# Fitting a nanobody around a helix methionine

A methionine sits on a helix of the target, endoribonuclease L-PSP from Pseudomonadota, offering a flexible, greasy side chain among charged and polar neighbors. Our binder, a 121-residue nanobody (VHH), covers this patch and reaches across to a nearby loop.

The target sequence: MRVEFNMVTGAPKRIAPYSHSVLCGDFLMVTGQMPIDPTTNEWVRGSIENQTMVVMENIKNILMYSQMSIRNIVQCRVFLSSMELYDKFNVVYEKIFVDGDLPARTCIAVSGLAGDADVEIDVIACRRTD

The starting nanobody: QVQLVESGGGLVQAGGSLRLSCAASGYNFSDYNMGWFRQAPGKEREGVAAMDASFGVELYADSVKGRFTISRDKGKNTVYLQMDSLKPEDTATYYCAASLTFSDFGKNWHWGQGTQVTVSS

This is the structural model for those sequences.
Amino acid sequence: MRVEFNMVTGAPKRIAPYSHSVLCGDFLMVTGQMPIDPTTNEWVRGSIENQTMVVMENIKNILMYSQMSIRNIVQCRVFLSSMELYDKFNVVYEKIFVDGDLPARTCIAVSGLAGDADVEIDVIACRRTD
Amino acid sequence: QVQLVESGGGLVQAGGSLRLSCAASGYNFSDYNMGWFRQAPGKEREGVAAMDASFGVELYADSVKGRFTISRDKGKNTVYLQMDSLKPEDTATYYCAASLTFSDFGKNWHWGQGTQVTVSS
């Protein structure tokens, strides 16, 4: 079984010791993505909706490096700065997956996120043969 | 380069409607995230509505949710902002904007020249 540790051109620059993704057989593990603009490497502040869109676009770009898409995601872990953000987060999240299957999900609030972000998401994607 | 030209602004009574249009030209219009921003005199530019290219998700400022609708016509390379139930506080210059990355608003976005919307009480 091949294992690839990827640093993805066009993803946010590394700010801690991680790979952007790790391919293990048919599974791609994507490091927790933060609301960072990959062109400036500055933190995106503002609404949970805006931060979530940035996070999911970063995830999409990392998936594309490995010839995958949002449709390949089988698991999401969602870390919020507060459960007060849960409903607004869910509205945007649902729209991202509207035409496909919903991944398995954990969504919790944590005591702190890097850069004082309001959201961080990691995913596991699975290569599809059909 | 992307060029953006807004139209459809004007004077309207409170409670009325306007439809803004943004004609876009340049490569791969469908690859751009599109947004509408506004700026009232003496205030900072604020995001009003956005449509991301990657997922087709529409985002709205809380102040306009349920009243404004963003849409696009890929065949005409045009983005619209339908503004219903207008209030005097909606008076502003409205700007169309486009970006290849959905990032912090205003940075790295291409902006149009703006169109004035004035809502009288």

Numbering runs sequentially along each chain, with no antibody scheme. All structures here are modelled, and every effect on binding is a computed judgment of the interface rather than a measurement.

That methionine is the target's Met53. At the start, the binder's CDR2 surrounds it with Asp52, Phe55 and Val57, while CDR3 adds Phe102 and extends toward the target's Asp37, Thr39 and Glu42. Each candidate is compared with the parent sequence, meaning the best design up to that point.

## CDR1 and the rim of the methionine patch

If Asn33 to Phe is engineered into this binder, the target is predicted to find it a far looser partner. Asn33, in CDR1, only grazes the target's Glu57, and with Phe the complex cannot be modelled reliably. A large ring may fit poorly beside that acid, though no trustworthy contacts are available to show it.

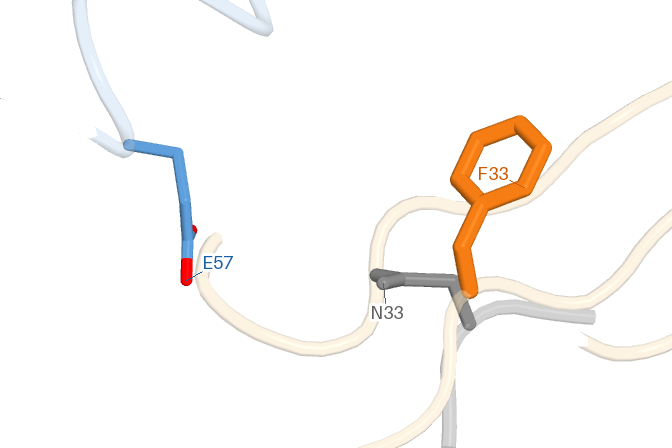
Asn33 to Phe near the target's Glu57, with the old side chain gray, the new one orange and target residues blue, as in all the close-ups. Here and below, any dashes link polar atoms that lie close in one sampled model; the text follows the consensus of the predictions, so the two can differ.

With Asn33 to Asp, Val57 to Ile and Phe102 to Pro together, the modelled binder holds the target much more loosely. In the parent sequence, Val57 rests against the target's Met53, Lys95 and Ile96, and Phe102 also touches Met53. The candidate's placement is uncertain. An added acid near the target's Glu57, extra bulk or a proline-constrained CDR3 could each be responsible.

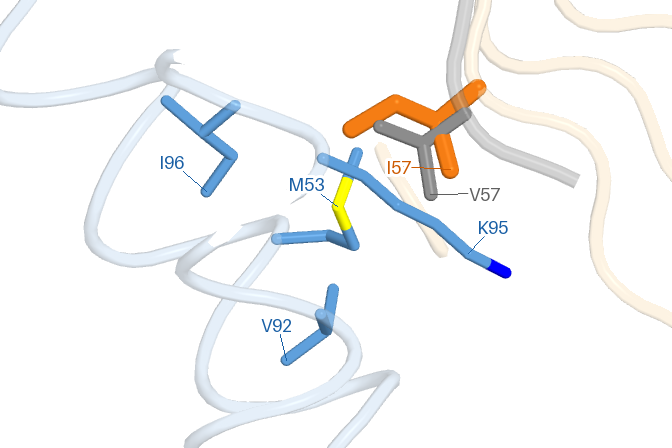
Val57 to Ile with the target's Met53, Val92, Lys95 and Ile96.

## CDR3 along the target's loop

Predicted binding under Ser103 to Gly is greatly improved. The serine lay against the target's Asp37. The glycine instead makes a backbone hydrogen bond to the target's Asn50, and the binder's Phe105 gains one too. Losing the side chain probably lets CDR3 settle with its main chain facing that amide. Binder contacts from Ser54 to Lys60 and from Phe102 to Met53 fall away, but Gly103 joins the parent sequence.

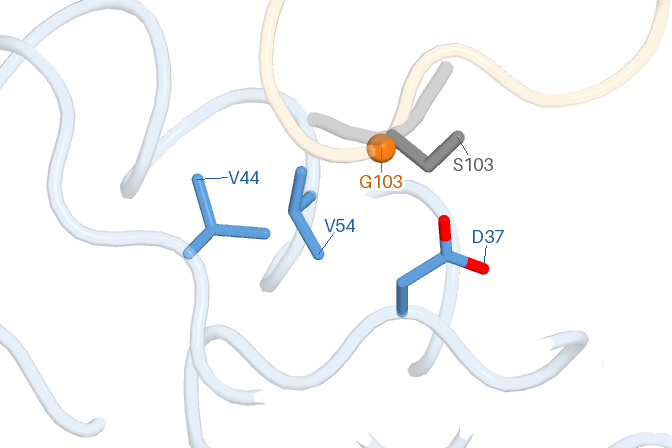
Ser103 to Gly with the target's Asp37, Val44 and Val54.

The computed call for Gly103 to Ile plus Phe105 to Tyr is a large loss. Both positions give up their backbone bonds to the target's Asn50 and keep no consistent contact, and the binder's Asp104 leaves the target's Val44. A branched side chain in place of glycine is a plausible cause, but the tyrosine may contribute.

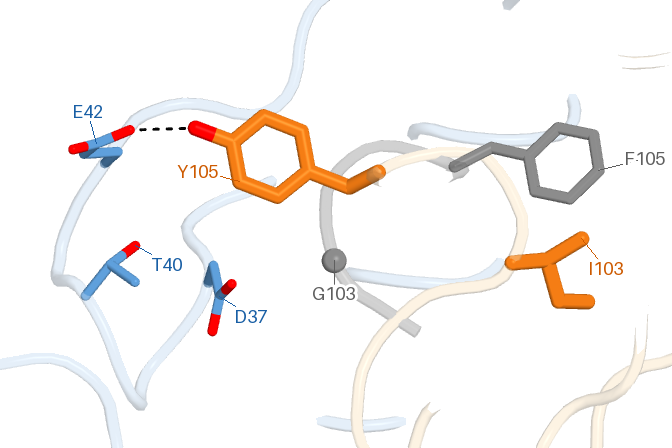
Gly103 to Ile and Phe105 to Tyr with the target's Asp37, Thr40 and Glu42, the old binder overlaid on the new pose.

Taken on its own, Asp104 to Tyr appears to strongly disfavor binding in the model. Asp104 sat against the target's Val44, whereas the tyrosine leans on Asn50, and the binder's Gly103 and Phe105 both lose their bonds to that asparagine. The ring seems to push the loop out of position, and new hydrogen bonds from the binder's Ser54 do not compensate.

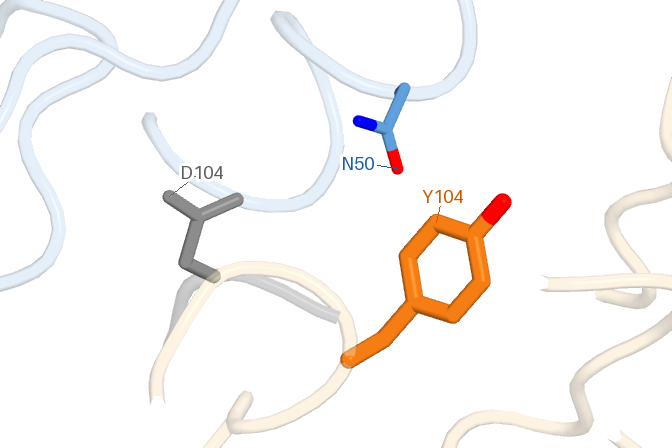
Asp104 to Tyr beside the target's Asn50, the old binder overlaid on the new pose.

Engineer in Leu100 to Lys, Gly103 to Ser and Asp104 to Glu, and the target is expected to find a much looser partner. Leu100 skimmed the target's Glu57, and the lysine finds no lasting contact. Glu104 reaches the target's Arg45 and bonds to the backbone of Gly46, but binder positions 103 and 105 release Asn50. The new contacts seem a poor trade, though no one substitution can be blamed.

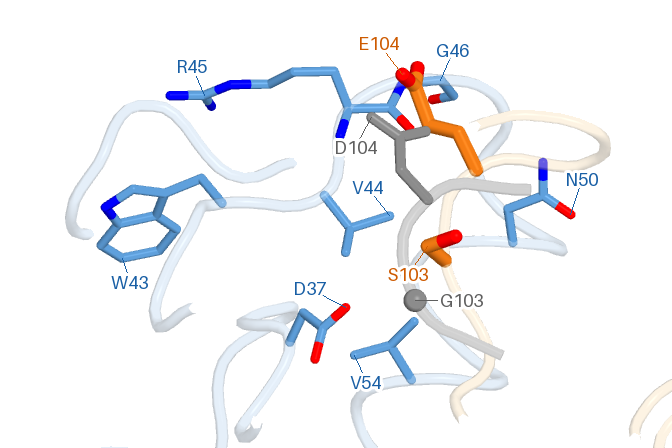
Asp104 to Glu and Gly103 to Ser with the target's Asp37, Trp43 through Gly46, Asn50 and Val54.

## The two helix anchors, Met53 and Asn50

With Asp52 to Ile, the binder is predicted to hold the target far more loosely. Asp52 touches the target's Met53 but sits close to the like-charged Glu57. Isoleucine removes that repulsion and keeps the methionine contact, yet the binder's Leu59 leaves Met53, Thr101 leaves Thr39 and Gly103 loses Asn50. A branched, nonpolar group here may disturb how both loops sit.

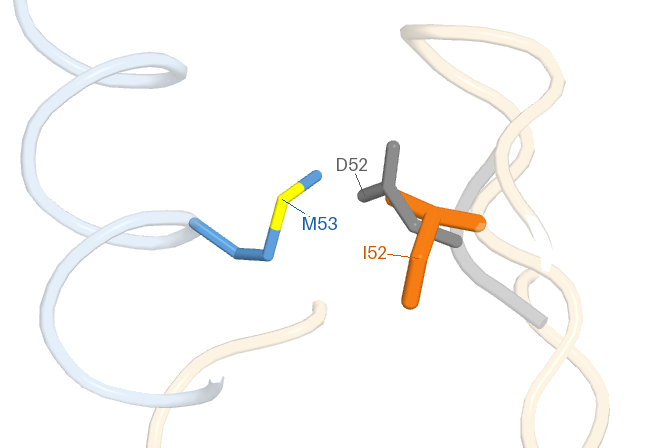
Asp52 to Ile against the target's Met53.

Modelled binding under Phe105 to Leu is essentially preserved. The backbone bond to the target's Asn50 survives, suggesting that it does not need the aromatic ring. The binder's Ser54 gains a bond to the target's Glu57 and Val57 gains contact with Ile96, without a clear benefit. The parent sequence keeps Phe105.

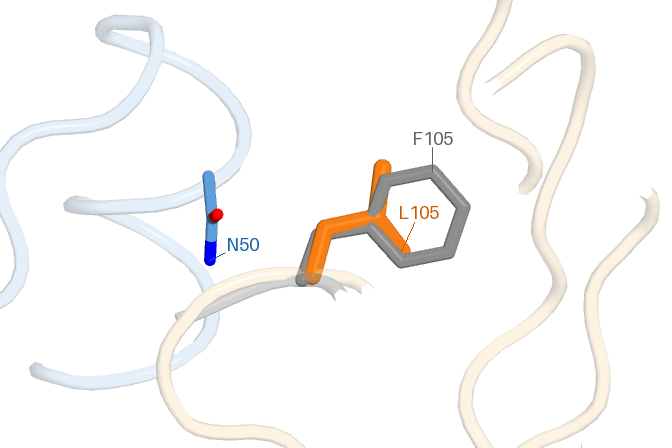
Phe105 to Leu beside the target's Asn50.

For Asp52 to Phe, Ser54 to Arg and Asn108 to Glu, the predicted call is a heavy loss. Ser54 had only light contact with the target's Glu57 and Lys60, as did Asn108 with Thr40. No dependable arrangement emerges for the candidate. Two much larger side chains may crowd CDR2 against the helix, but the three effects cannot be separated.

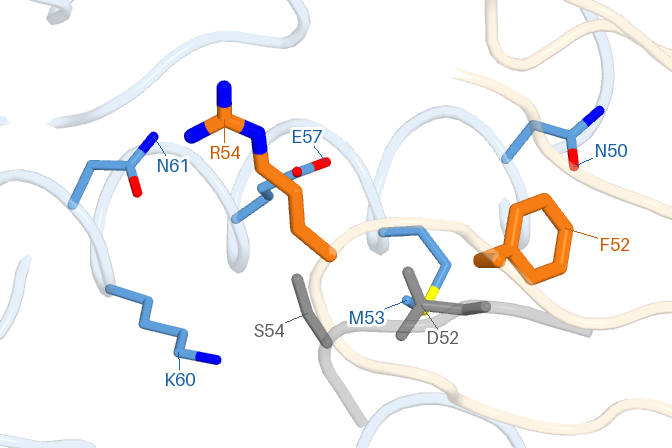
Ser54 to Arg and Asp52 to Phe with the target's Asn50, Met53, Glu57, Lys60 and Asn61.

Taken together, Phe55 to Val and Thr101 to Gly appear to sharply disfavor computed binding. Phe55 nestles among the target's Met53, Met56, Glu57, Lys60, Ile70 and Ile96, while Thr101 meets Thr39. The new complex is too uncertain to read. Valine would probably underfill the ring's largely hydrophobic seat, and glycine may also slacken CDR3.

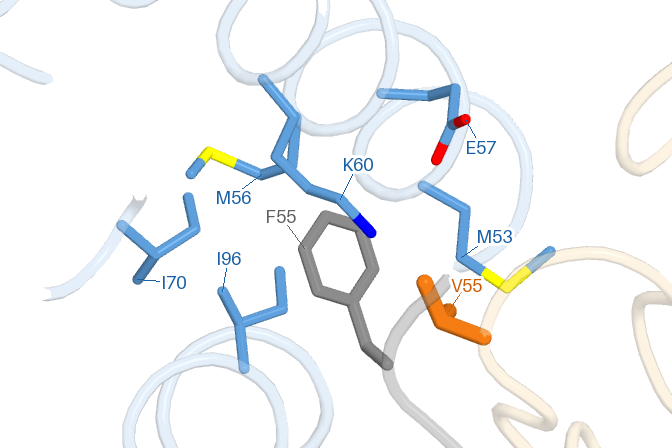
Phe55 to Val among the target's Met53, Met56, Glu57, Lys60, Ile70 and Ile96.

If Asp52 to Asn and Thr101 to Ser go into the binder, the target is predicted to find it a tighter partner. Asparagine keeps aspartate's shape and its contact with the target's Met53, but replaces the charge conflict at Glu57 with a hydrogen bond. The binder's Ser54 bonds to Glu57 as well. Ser101 trades threonine's contact with the target's Thr39 for a hydrogen bond to Asp37. Either substitution could explain the gain, and both enter the parent sequence.

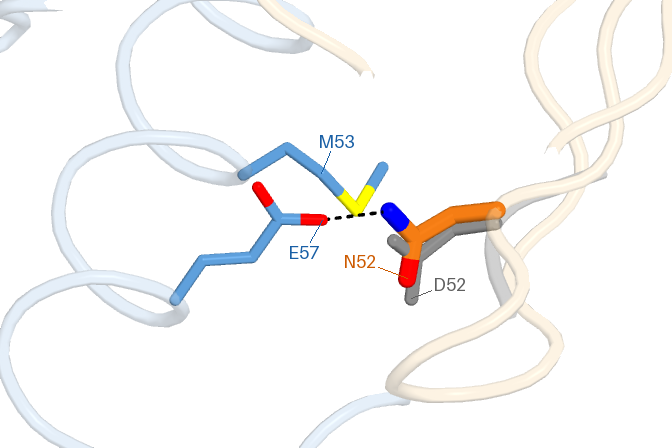
Asp52 to Asn with the target's Met53 and Glu57.

## Polar contacts across CDR2 and CDR3

With Glu58 to Asp, Asp104 to Asn and Phe105 to Leu, the modelled binder holds the target more tightly. Glu58 only brushed the target's Lys95, while Asp58 makes a backbone hydrogen bond to it. Asn104 stays against the target's Val44 and adds bonds to the backbone of Trp43 and Arg45, plausibly because an amide can donate hydrogen bonds as well as accept them. Leu105 keeps its link to Asn50, and the binder's Ser101 adds a bond to Thr39. Leucine alone made little difference earlier, which points toward the other two substitutions. All three are carried forward.

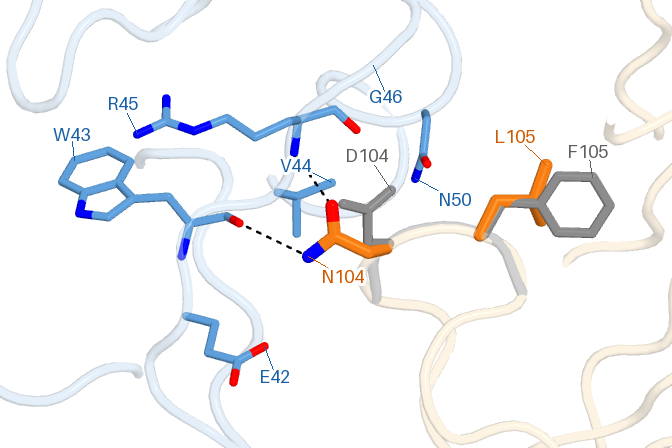
Asp104 to Asn and Phe105 to Leu with the target's Glu42 through Gly46 and Asn50.

Predicted binding under Asn52 to Tyr is severely impaired. The tyrosine still touches the target's Met53, but bonds to Asn50 instead of Glu57. The binder's Ser54 loses its close fit against Glu57, and Leu59 slips off Met53. As with isoleucine, added bulk seems to unsettle the neighbors.

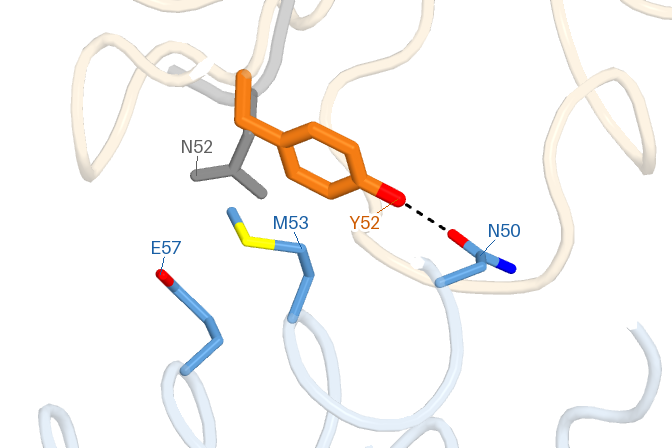
Asn52 to Tyr with the target's Asn50, Met53 and Glu57.

The computed call for Leu59 to Glu with Leu105 to Tyr is a large loss. Leu59 lay across the target's Glu49 and Met53, whereas the glutamate hardly reaches Glu49, an acid likely to repel it. Tyr105 touches the target's Asn50 without the backbone bond, and the salt bridge from the binder's framework Asp62 to the target's Lys88 disappears. Either substitution could be at fault.

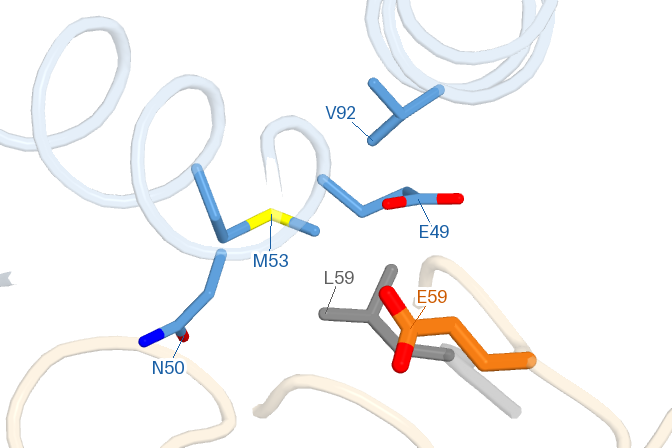
Leu59 to Glu with the target's Glu49, Asn50, Met53 and Val92.

Taken on its own, Asn52 to Lys appears to strongly disfavor binding in the prediction. A positive charge might seem a natural match for the target's Glu57, but the asparagine's fit against that acid and Met53 gives way to a complex that cannot be placed with confidence. Lysine may simply be too long.

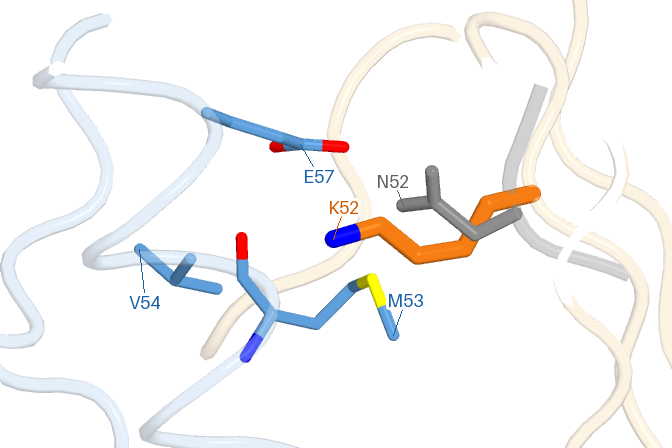
Asn52 to Lys, overlaid on the earlier design's pose, with the target's Met53, Val54 and Glu57.

If Asp58 to Ala is engineered in, the target is expected to find a nearly unchanged partner. The backbone bond to the target's Lys95 fades to a glancing contact, while the binder's Leu105 settles against Asn50. Neither the acid nor that bond seems essential. Asp58 stays in the parent sequence.

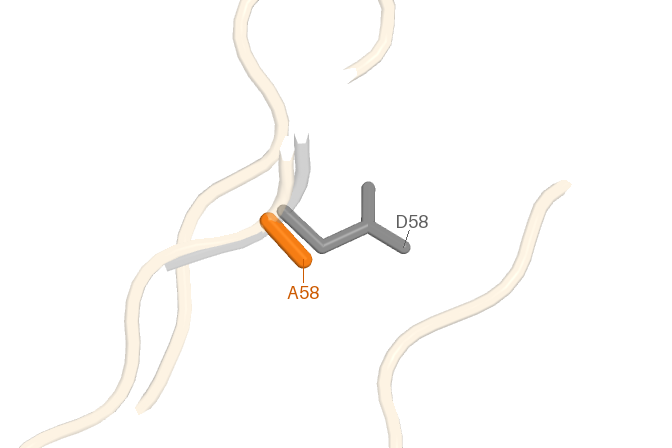
Asp58 to Ala, with no target residue near enough to draw.

With Gly103 to Ser, the binder is predicted to hold the target much more loosely. The serine hydrogen bonds to the target's Asp37, but the backbone bonds from binder positions 103 and 105 to Asn50 vanish. So do those from Ser101 to the target's Thr39 and from Asn104 to Trp43. Even a small side chain here apparently disrupts the surrounding network.

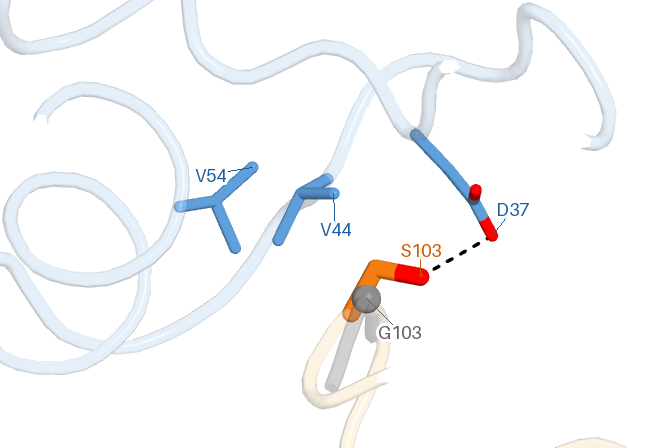
Gly103 to Ser with the target's Asp37, Val44 and Val54.

Computed binding under Phe55 to Leu, Leu59 to Asp and Ser101 to Asn is badly impaired. These substitutions shrink the side chain in the hydrophobic seat, put an acid by the target's Glu49 and replace the hydroxyl that bonds to its Asp37 and Thr39. The resulting model is too doubtful to say which matters most.

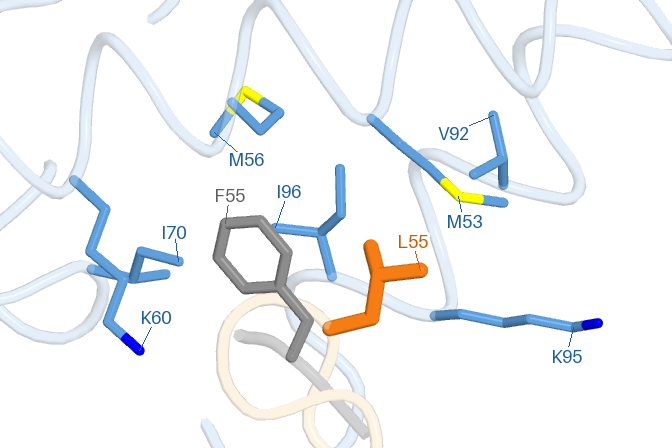
Phe55 to Leu among the target's Met53, Met56, Lys60, Ile70, Val92, Lys95 and Ile96.

## The whole interface

The best design carries Asp52 to Asn, Glu58 to Asp, Thr101 to Ser, Ser103 to Gly, Asp104 to Asn and Phe105 to Leu. Its interface is modelled with confidence, and it is predicted to bind far better than the starting nanobody.

Its sequence: QVQLVESGGGLVQAGGSLRLSCAASGYNFSDYNMGWFRQAPGKEREGVAAMNASFGVDLYADSVKGRFTISRDKGKNTVYLQMDSLKPEDTATYYCAASLSFGNLGKNWHWGQGTQVTVSS

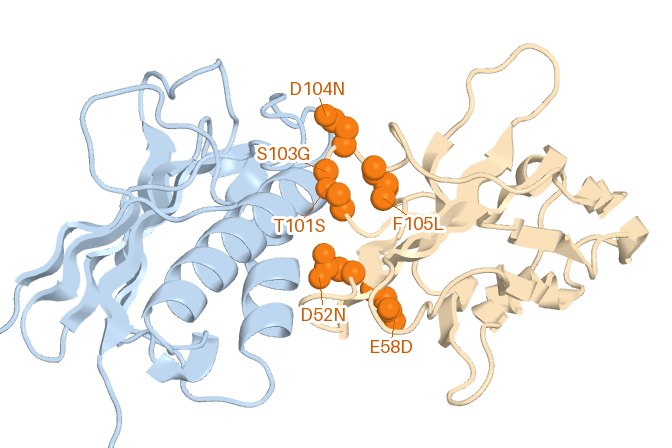
The final complex, with the target pale blue, the binder pale orange and side chains that differ from the start shown as orange spheres.

The predictions favor a hydrophobic cover for the target's Met53, supplied by the binder's Phe55, Val57, Leu59 and Phe102. Every candidate that alters these fares much worse, although always with other substitutions present. Beside them, position 52 seems to want a compact, neutral amide that can bond to the target's Glu57 alongside Ser54. Ile, Tyr and Lys there are each disfavored.

In CDR3, the clearest predicted preference is glycine at 103, which appears to let the backbone at 103 and 105 engage the target's Asn50. Small polar neighbors accompany it in the best design: Ser101 for the target's Asp37 and Thr39, and Asn104 for the backbone of Trp43 and Arg45. Position 105 accepts Phe or Leu, and 58 tolerates Ala. At the edges, the binder's Asp62, Lys65 and Lys107 form salt bridges with the target's Lys88, Glu49 and Glu42, respectively, though none is tested by substitution.

Above all, the predictions argue against bulk at binder positions 33, 52 and 104 and a side chain at 103, and more tentatively against an acid at 59 or tyrosine at 105.